Target, a DUF86 domain-containing protein from Thermosulfurimonas: MFTLHHKERPSVERLKRKVEKLDRAVRKLKEVLSGNPWEVPEEVLVELRVKRFEYAFEALWQAAMAFLRERGLECASPRSCFEGLLREGVVSAEEEETSVRILRMRNTLVHVYDEEEARRLAEEIARGPYASLMEGILRELKKFACKEA
Starting binder, a 78-residue minibinder: MNESDRDEKMKRFIRALKKAKKRVQRRKENGDDDGDDDEALFKRFIKAFIKWLDALFFDEDPEEIERELEALIERIEA

The two are predicted to dock like this:
């Protein structure tokens, strides 16, 4: 009896909000990757790239968690959420190595105290495959969220 | 506040960021041991500026952060 009391579930609404937050986070991250917008001092650009990557990463695995719950699955850490995305086909087999790299990058950023290391990591964020991976995941989650209407 | 006002504040804050950086650079070139205070001021300004950008992004009221930025500018120009 699926038809007469159909309402959008709170979990679907949560997923849509998480996907929307991820979408905004990825757009803001990309804004600082292809150059120096506003021509800020390098120190500002480095901090912007790191901070926006961290924000987008958090939004990403939170959206993954909401998605997996809609699939009857649980994840409680970034690693377990990426493993779930791979299992569910949101992250392709070709993207598996990149998902390991993004997890490693996030872990490295937790321990950064040296300005030269921060500069190096900000460049890796800009040149690496991380924003492309996030965009791919976002596209797949948008398709799923749209179908749940 | 409109987009033009936002752009003018952006330019002003970026100019002040560049001034703060030049103070840190001049202290290092002169071998001045007081460079730590200028560097701390510069780092505070960076964090406040990034908070300001975040407030604009999330459509939050930036008034408190703008007051903090103005206070930092006064210290830079003193």
């Amino acid at each position: 009896m699926f038809t007469l009391h159909h309402k959008e579930r709170p979990s679907v609404e949560r997923l849509k909000r998480k996907v929307e937050k991820l979408d905004r986070a990825v757009r803001k991250l990309k804004e600082v990757l292809s150059g120096n917008p506003w021509e800020v001092p390098e120190e500002v650009l480095v901090e912007l790239r790191v901070k926006r990557f961290e924000y987008a990463f958090e939004a990403l695995w939170q959206a993954a968690m909401a998605f997996l719950r809609e699939r009857g699955l649980e994840c409680a850490s970034p690693r377990s959420c990426f493993e779930g995305l791979l299992r569910e086909g949101v992250v392709s087999a070709e993207e598996e190595e990149t998902s390991v790299r993004i997890l490693r990058m996030r872990n490295t950023l937790v321990h950064v105290y040296d300005e030269e290391e921060a500069r190096r990591l900000a460049e890796e964020i800009a040149r690496g495959p991380y924003a492309s991976l996030m965009e791919g995941i976002l596209r797949e989650l948008k398709k799923f969220a749209c179908k749940e209407a | 506040m409109n987009e033009s006002d936002r752009d003018e504040k952006m330019k002003r804050f970026i100019r002040a960021l560049k001034k703060a950086k030049k103070r840190v650079q001049r202290r290092k070139e002169n071998g001045d041991d007081d460079g730590d205070d200028d560097e701390a001021l510069f780092k505070r300004f960076i964090k406040a500026f990034i908070k300001w950008l975040d407030a604009l992004f999330f459509d939050e009221d930036p008034e408190e952060i703008e007051r903090e930025l103005e206070a930092l500018i006064e210290r830079i120009e003193a």

Let's look at the site first. The starting binder lays two helices against the target. On the target's side, a loop offers Trp38, Val40 and Pro41, and the helix after it offers Glu43, Val44, Glu47, Leu48, Lys51 and Tyr55. Arg24 and Lys28 sit on another target helix. So the surface is a greasy strip edged with charge.

Binder helix 1 brings Met10, Ile14, Leu17, Lys18 and Lys21, mostly to the loop. Binder helix 2 brings Phe42, Ile46, Phe49, Ile50, Leu53, Phe57 and Phe58, mostly to the target helix. Nothing here is measured: a structure prediction model supplies the poses, and its confidence in the interface stands in for the effect of each sequence change. Whether any of these designs really binds is unknown.

Each round mutates the best design so far, and we can try to guess the result before hearing it.

## Round 1

We begin on binder helix 2, with F42M and D54A. Computed binding goes down sharply, so the starting design stays in place. Before the change, binder Phe42 lies against target Glu43, while binder Asp54 only grazes target Lys51. Afterwards the model can't settle on a placement for either new residue. Alanine removes a negative charge near a lysine, which may contribute, but the two mutations can't be separated.

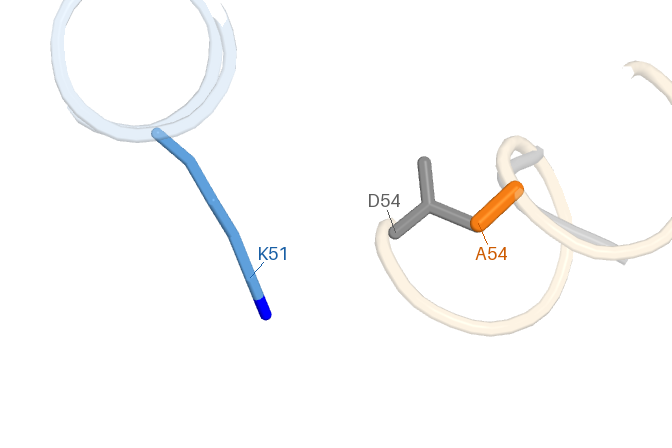
Binder D54A beside target Lys51, with the old side chain in gray, the new one in orange and the target in blue, laid onto the earlier design's pose. Each close-up shows one of several predicted models, with close polar atoms joined by dashes; the text counts only contacts that most of the models share.

## Round 2

Now one mutation on each binder helix: L17I and I50M. Predicted affinity decreases by a wide margin, and neither is kept. Binder Leu17 had been touching target Pro41 and Val44, and binder Ile50 had covered target Glu47, Leu48 and Lys51. With both changed, the model offers no trustworthy contacts. All four side chains are greasy, so the loss probably concerns shape more than polarity.

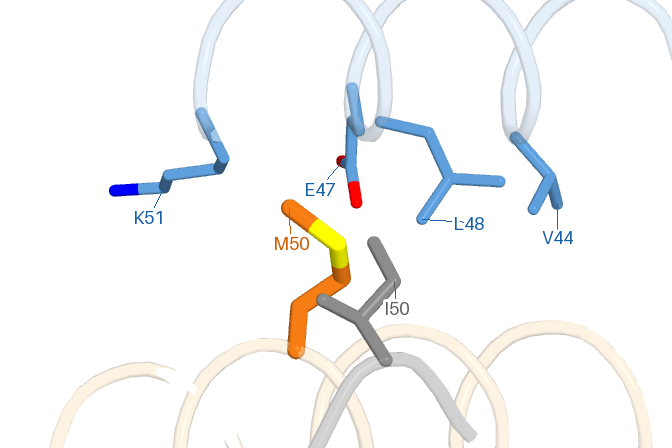
Binder I50M near target Val44, Glu47, Leu48 and Lys51.

## Round 3

This round pairs I14R with F58L. Again there is a large drop in computed binding, and the best design so far is unchanged. Binder Arg14 still rests on target Trp38 and Val40, and even gains a hydrogen bond to the backbone of Trp38. Binder Leu58, though, makes only slight contact with target Tyr55, where Phe58 had sat firmly. Losing an aromatic ring there may cost more than the new hydrogen bond returns.

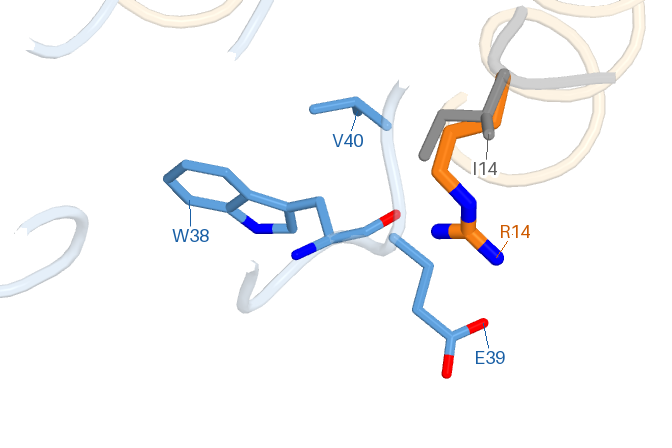
Binder I14R near target Trp38, Glu39 and Val40.

## Round 4

Two isoleucines on binder helix 2 each lose one carbon: I46V and I50V. Small as that sounds, predicted affinity decreases greatly, and both isoleucines stay. Binder Ile46 touches target Glu43, Val44 and Glu47, and Ile50 covers Glu47, Leu48 and Lys51. In the double mutant neither valine has a dependable position. A likely reason is that the shorter side chains fill the strip less well.

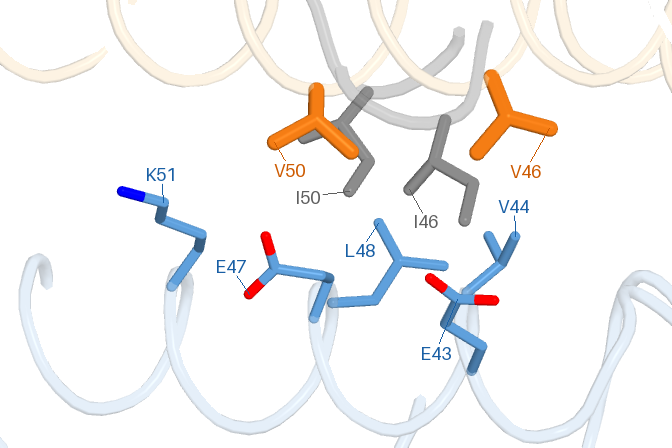
Binder I46V and I50V near target Glu43, Val44, Glu47, Leu48 and Lys51.

## Round 5

K21I and E39V both swap a charged binder residue for a greasy one. Computed binding goes down steeply, and the charged pair remains. Binder Lys21 rests on target Pro41 and forms a salt bridge with target Glu43, which isoleucine can't do. Binder Glu39 sits near target Glu115, a like charge, so removing it might have seemed helpful. The pose becomes unreliable all the same, perhaps because the Lys21 salt bridge is gone.

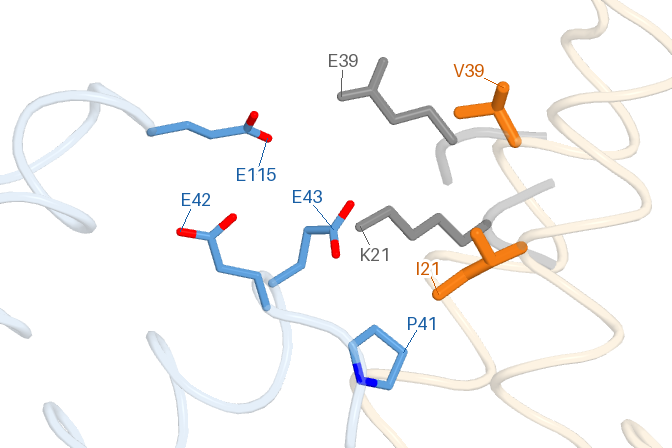
Binder K21I and E39V near target Pro41, Glu42, Glu43 and Glu115.

## Round 6

Next come K18V and D54E. Predicted affinity decreases, though less severely than in the rounds before, and the design carried forward doesn't change. Binder Val18 still touches target Pro41, as Lys18 did, and binder Glu54 brushes target Lys51 much as Asp54 did. The one listed loss is next door, where binder Ile50 no longer touches Lys51. That is thin evidence, and the contacts don't really explain the drop.

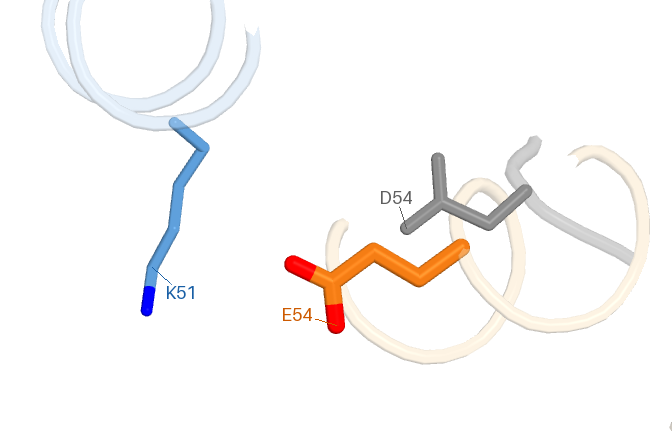
Binder D54E beside target Lys51.

## Round 7

E39W puts a large aromatic ring near target Glu115, and F49M takes one away from target Val44. Computed binding falls a long way, and neither mutation is adopted. Binder Glu39 had only its like-charge neighbor, while Phe49 had a real greasy contact with Val44. The model places neither replacement with confidence. Giving up the ring at position 49 is a plausible cause, but tryptophan at 39 could equally be to blame.

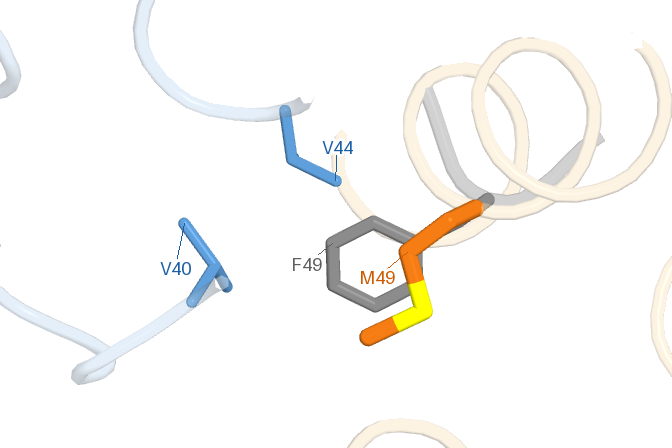
Binder F49M near target Val40 and Val44.

## Round 8

Here I46T and I50F arrive together. Predicted affinity drops heavily, and both isoleucines are retained. Binder Phe50 actually reaches more of the target than Ile50 did, adding Val44 to Glu47, Leu48 and Lys51. Binder Thr46, however, keeps only Val44, losing Glu43 and Glu47. The whole pose shifts too: binder Ile14 leaves target Val40, and Leu17 exchanges Pro41 and Val44 for Val40. The smaller, more polar threonine may be the weak point.

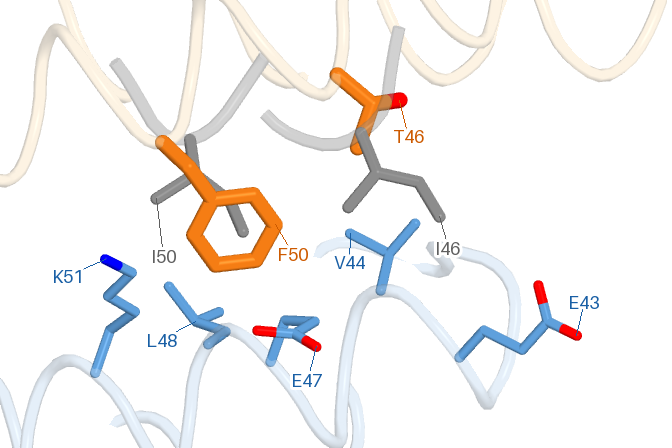
Binder I46T and I50F near target Glu43, Val44, Glu47, Leu48 and Lys51.

## Round 9

Back on binder helix 1, we test K18E with K21F. The result is another large fall in computed binding, and both lysines stay. Binder Lys18 touches target Pro41; Lys21 touches Pro41 as well and pairs with target Glu43. The mutations replace two positive charges with a negative one and a neutral ring, close to an acidic target residue. Charge is the likely problem, and no reliable contacts survive to refine that view.

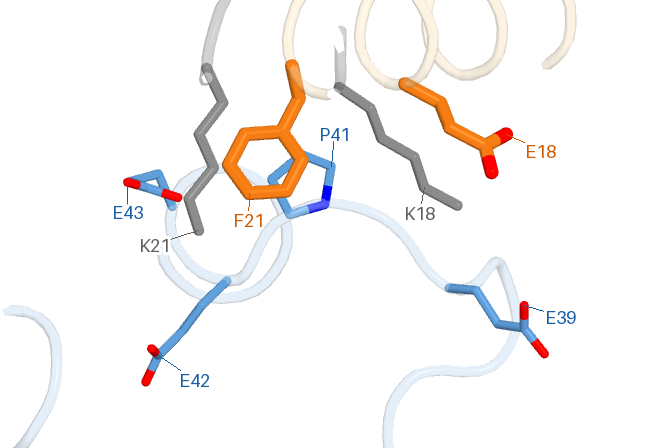
Binder K18E and K21F near target Glu39, Pro41, Glu42 and Glu43.

## Round 10

I46V returns, this time beside F58K. Computed binding goes down, a plain loss but not among the steepest, and neither mutation is carried forward. Binder Lys58 does well on paper: it stays against target Tyr55 and adds a hydrogen bond to it. Binder Val46 holds target Val44 but loses Glu43 and Glu47. The shorter side chain at 46 is therefore the more visible cost, although the pairing leaves room for doubt.

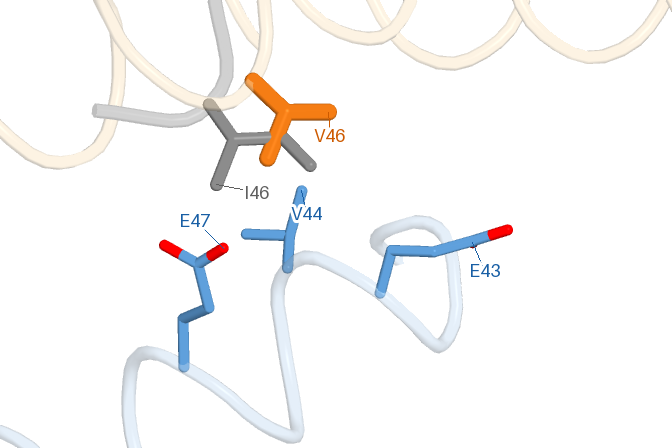
Binder I46V near target Glu43, Val44 and Glu47.

## Round 11

I14Y sets a bulky aromatic facing the target's loop, and F58L comes along again. Predicted affinity decreases strongly, leaving the best design so far as it was. Binder Ile14 had contacted target Trp38 and Val40, and Phe58 had contacted target Tyr55. Neither replacement gets a dependable placement. Tyrosine is much larger than isoleucine and may not fit here, but F58L was also present in an earlier losing pair.

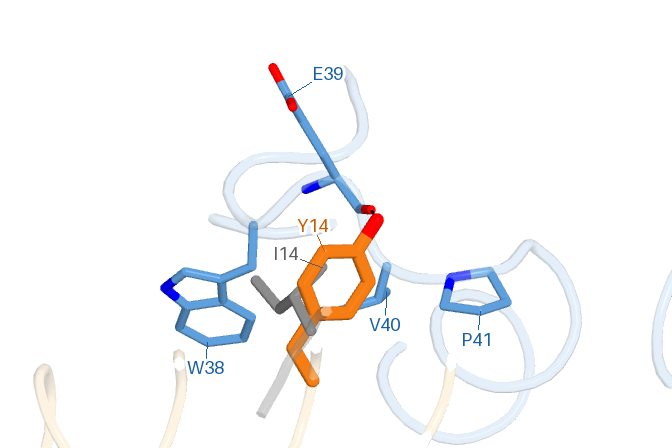
Binder I14Y near target Trp38, Glu39, Val40 and Pro41.

## Round 12

I50P puts a proline in the middle of binder helix 2, and D54Y follows one turn later. Computed binding goes down, again without a collapse, and both are dropped. Binder Pro50 keeps all of Ile50's target contacts, and Tyr54 now lies on target Tyr55. Binder Phe58 gains target Ala25, while Leu53 loses Leu48. With contacts this well preserved, the likeliest culprit is proline's known habit of disrupting helices.

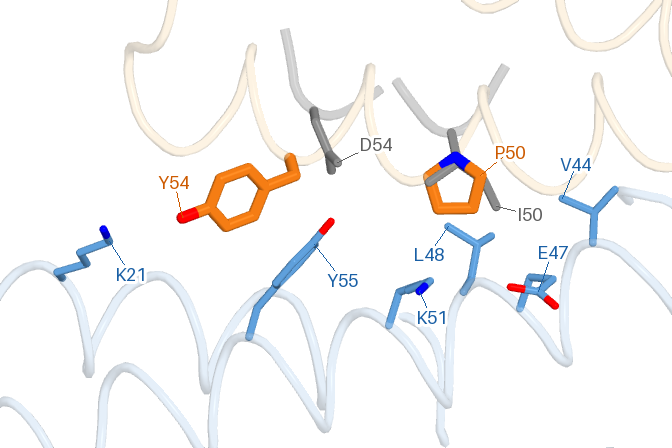
Binder I50P and D54Y near target Lys21, Val44, Glu47, Leu48, Lys51 and Tyr55.

## Round 13

I50F comes back, now with E3D and with Ile46 intact. Predicted affinity increases by a large margin, and both mutations join the best design so far. Binder Phe50 covers target Glu47, Leu48 and Lys51, as Ile50 did, with a larger, aromatic side chain. Binder Asp3 only grazes target Arg24. Elsewhere, binder Asp7 gains a salt bridge with target Lys28, Lys18 reaches the backbone of Trp38, and Phe49 moves from Val44 to Leu48. Binder Leu53 lets go of Leu48, and Phe57 of Arg24. The bigger ring at 50 is a reasonable explanation, but E3D isn't ruled out as a contributor.

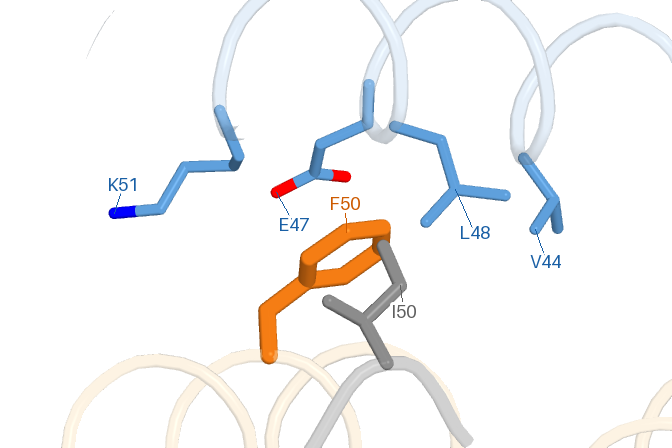
Binder I50F near target Val44, Glu47, Leu48 and Lys51.

## Round 14

Working from that new design, we try M10V and L53F. Computed binding falls far, and neither is accepted. Binder Met10 had been lying on target Trp38, and Leu53 on target Tyr55. Valine is shorter than methionine and phenylalanine bulkier than leucine, so one contact may come up short while the other is crowded. The model gives no firm pose in which to check either idea.

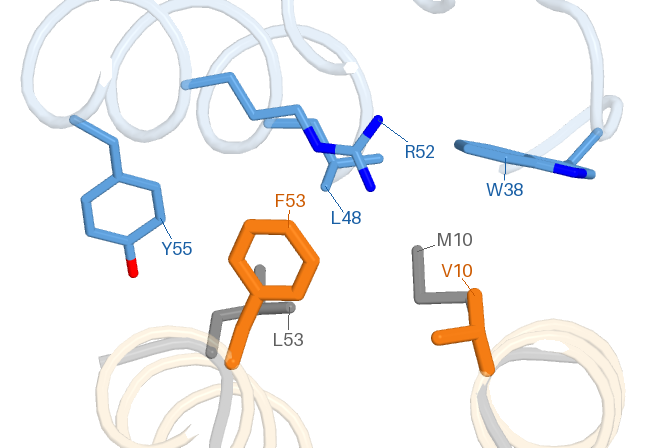
Binder M10V and L53F near target Trp38, Leu48, Arg52 and Tyr55, laid onto the earlier design's pose.

## Round 15

I14Q meets a second attempt at D54Y. Predicted affinity drops markedly, and the best design so far holds. In that design binder Asp54 does much more than it did at the start: it forms a salt bridge with target Lys51 and hydrogen-bonds to target Tyr55 through both its side chain and its backbone. Tyrosine has no negative charge to offer Lys51. Meanwhile, Gln14 puts a polar group where Ile14 was greasy, so the blame may be shared.

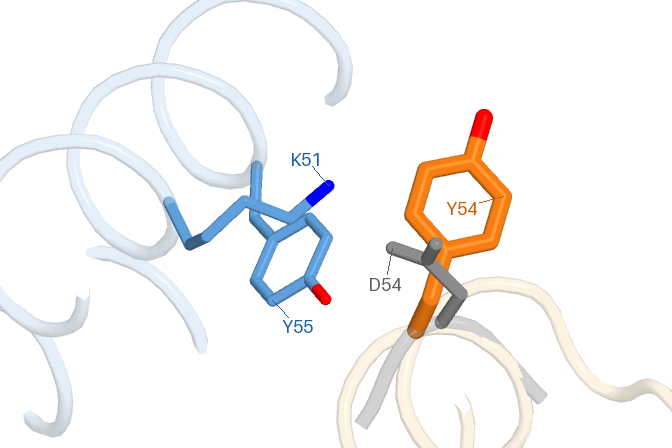
Binder D54Y near target Lys51 and Tyr55, laid onto the earlier design's pose.

## Round 16

Two phenylalanines on binder helix 2 are replaced: F49L and F57Q. Computed binding goes down by a wide margin, and both rings are kept. Binder Phe49 had rested on target Leu48. Phe57 had touched target Lys21, Tyr55, Glu58 and Ala59, with its backbone hydrogen-bonded to Lys21. Glutamine is polar and has no ring, a likely handicap at so broad a contact. Still, the leucine at 49 changed at the same time.

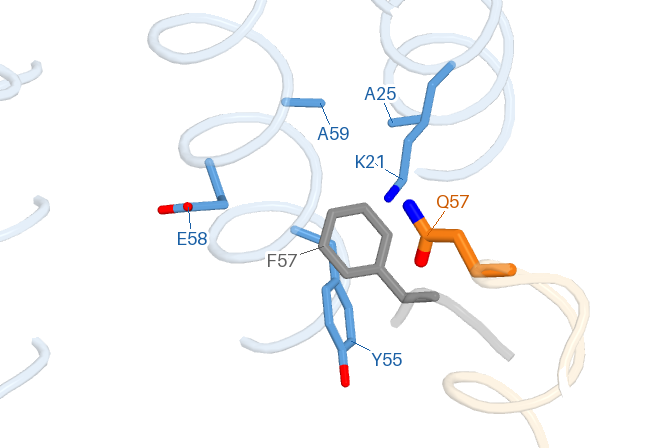
Binder F57Q near target Lys21, Ala25, Tyr55, Glu58 and Ala59.

## Round 17

K18R and F42Y are both gentle mutations: one keeps its positive charge, the other its ring. Predicted affinity increases, clearly though less dramatically than with I50F and E3D, and both are carried forward. Binder Arg18 repeats Lys18's contacts, a hydrogen bond to the backbone of target Trp38 and a touch on Glu39. Binder Tyr42 stays on target Pro41 and Glu43 and adds a hydrogen bond to Glu43. Binder Met10 loses Trp38. The added hydrogen bond is the most visible gain, but K18R may help too.

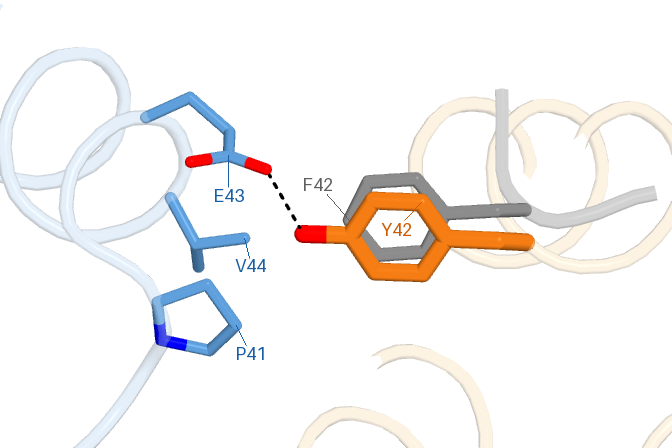
Binder F42Y near target Pro41, Glu43 and Val44.

## The design we end with

This last design is the overall best, with computed binding far above the start. It carries E3D, K18R, F42Y and I50F, and the model is confident in its interface.

Final binder: MNDSDRDEKMKRFIRALRKAKKRVQRRKENGDDDGDDDEALYKRFIKAFFKWLDALFFDEDPEEIERELEALIERIEA

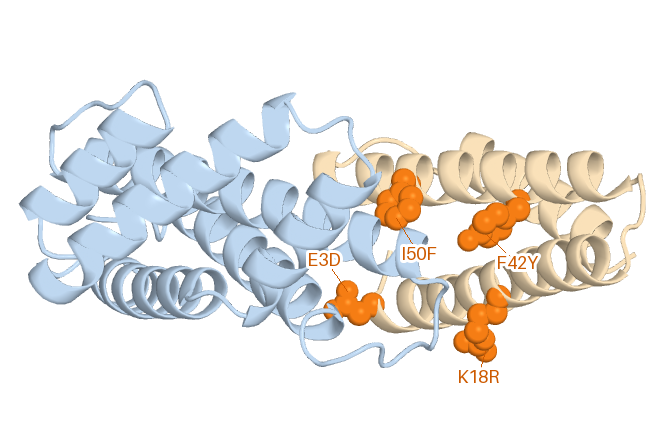
The whole final complex, with the target in pale blue, the binder in pale orange and the side chains that differ from the start as orange spheres.

## What this target wants

The predictions favor a greasy, well-filled center on binder helix 2. Position 50 does best as phenylalanine, provided its neighbors suit it: the same mutation lost beside I46T and won beside E3D. Methionine, valine and proline at 50 all came in losing pairs. Position 46 favors isoleucine, since valine and threonine never helped. Positions 49 and 57 appear to want their phenylalanines, and 53 its leucine, though each was tested only in company.

Around that center, charge should answer charge. Binder Lys21 faces target Glu43, and its greasy replacements both lost. Position 18 favors a positive residue, arginine in the final design; valine and glutamate did worse. Aspartate at 54 pairs with target Lys51, and alanine, glutamate and tyrosine all fell in combination. At 42, an aromatic that can also hydrogen-bond to Glu43 looks best.

Facing the loop, the predictions favor keeping isoleucine at 14 and leucine at 17. Polar or bulky residues at 14 are best avoided, as is proline within the helix. Two cautions remain. Binder Glu39 sits near a like charge, yet neither replacement helped. And because every round changed two residues at once, these are leanings for each position, not proofs.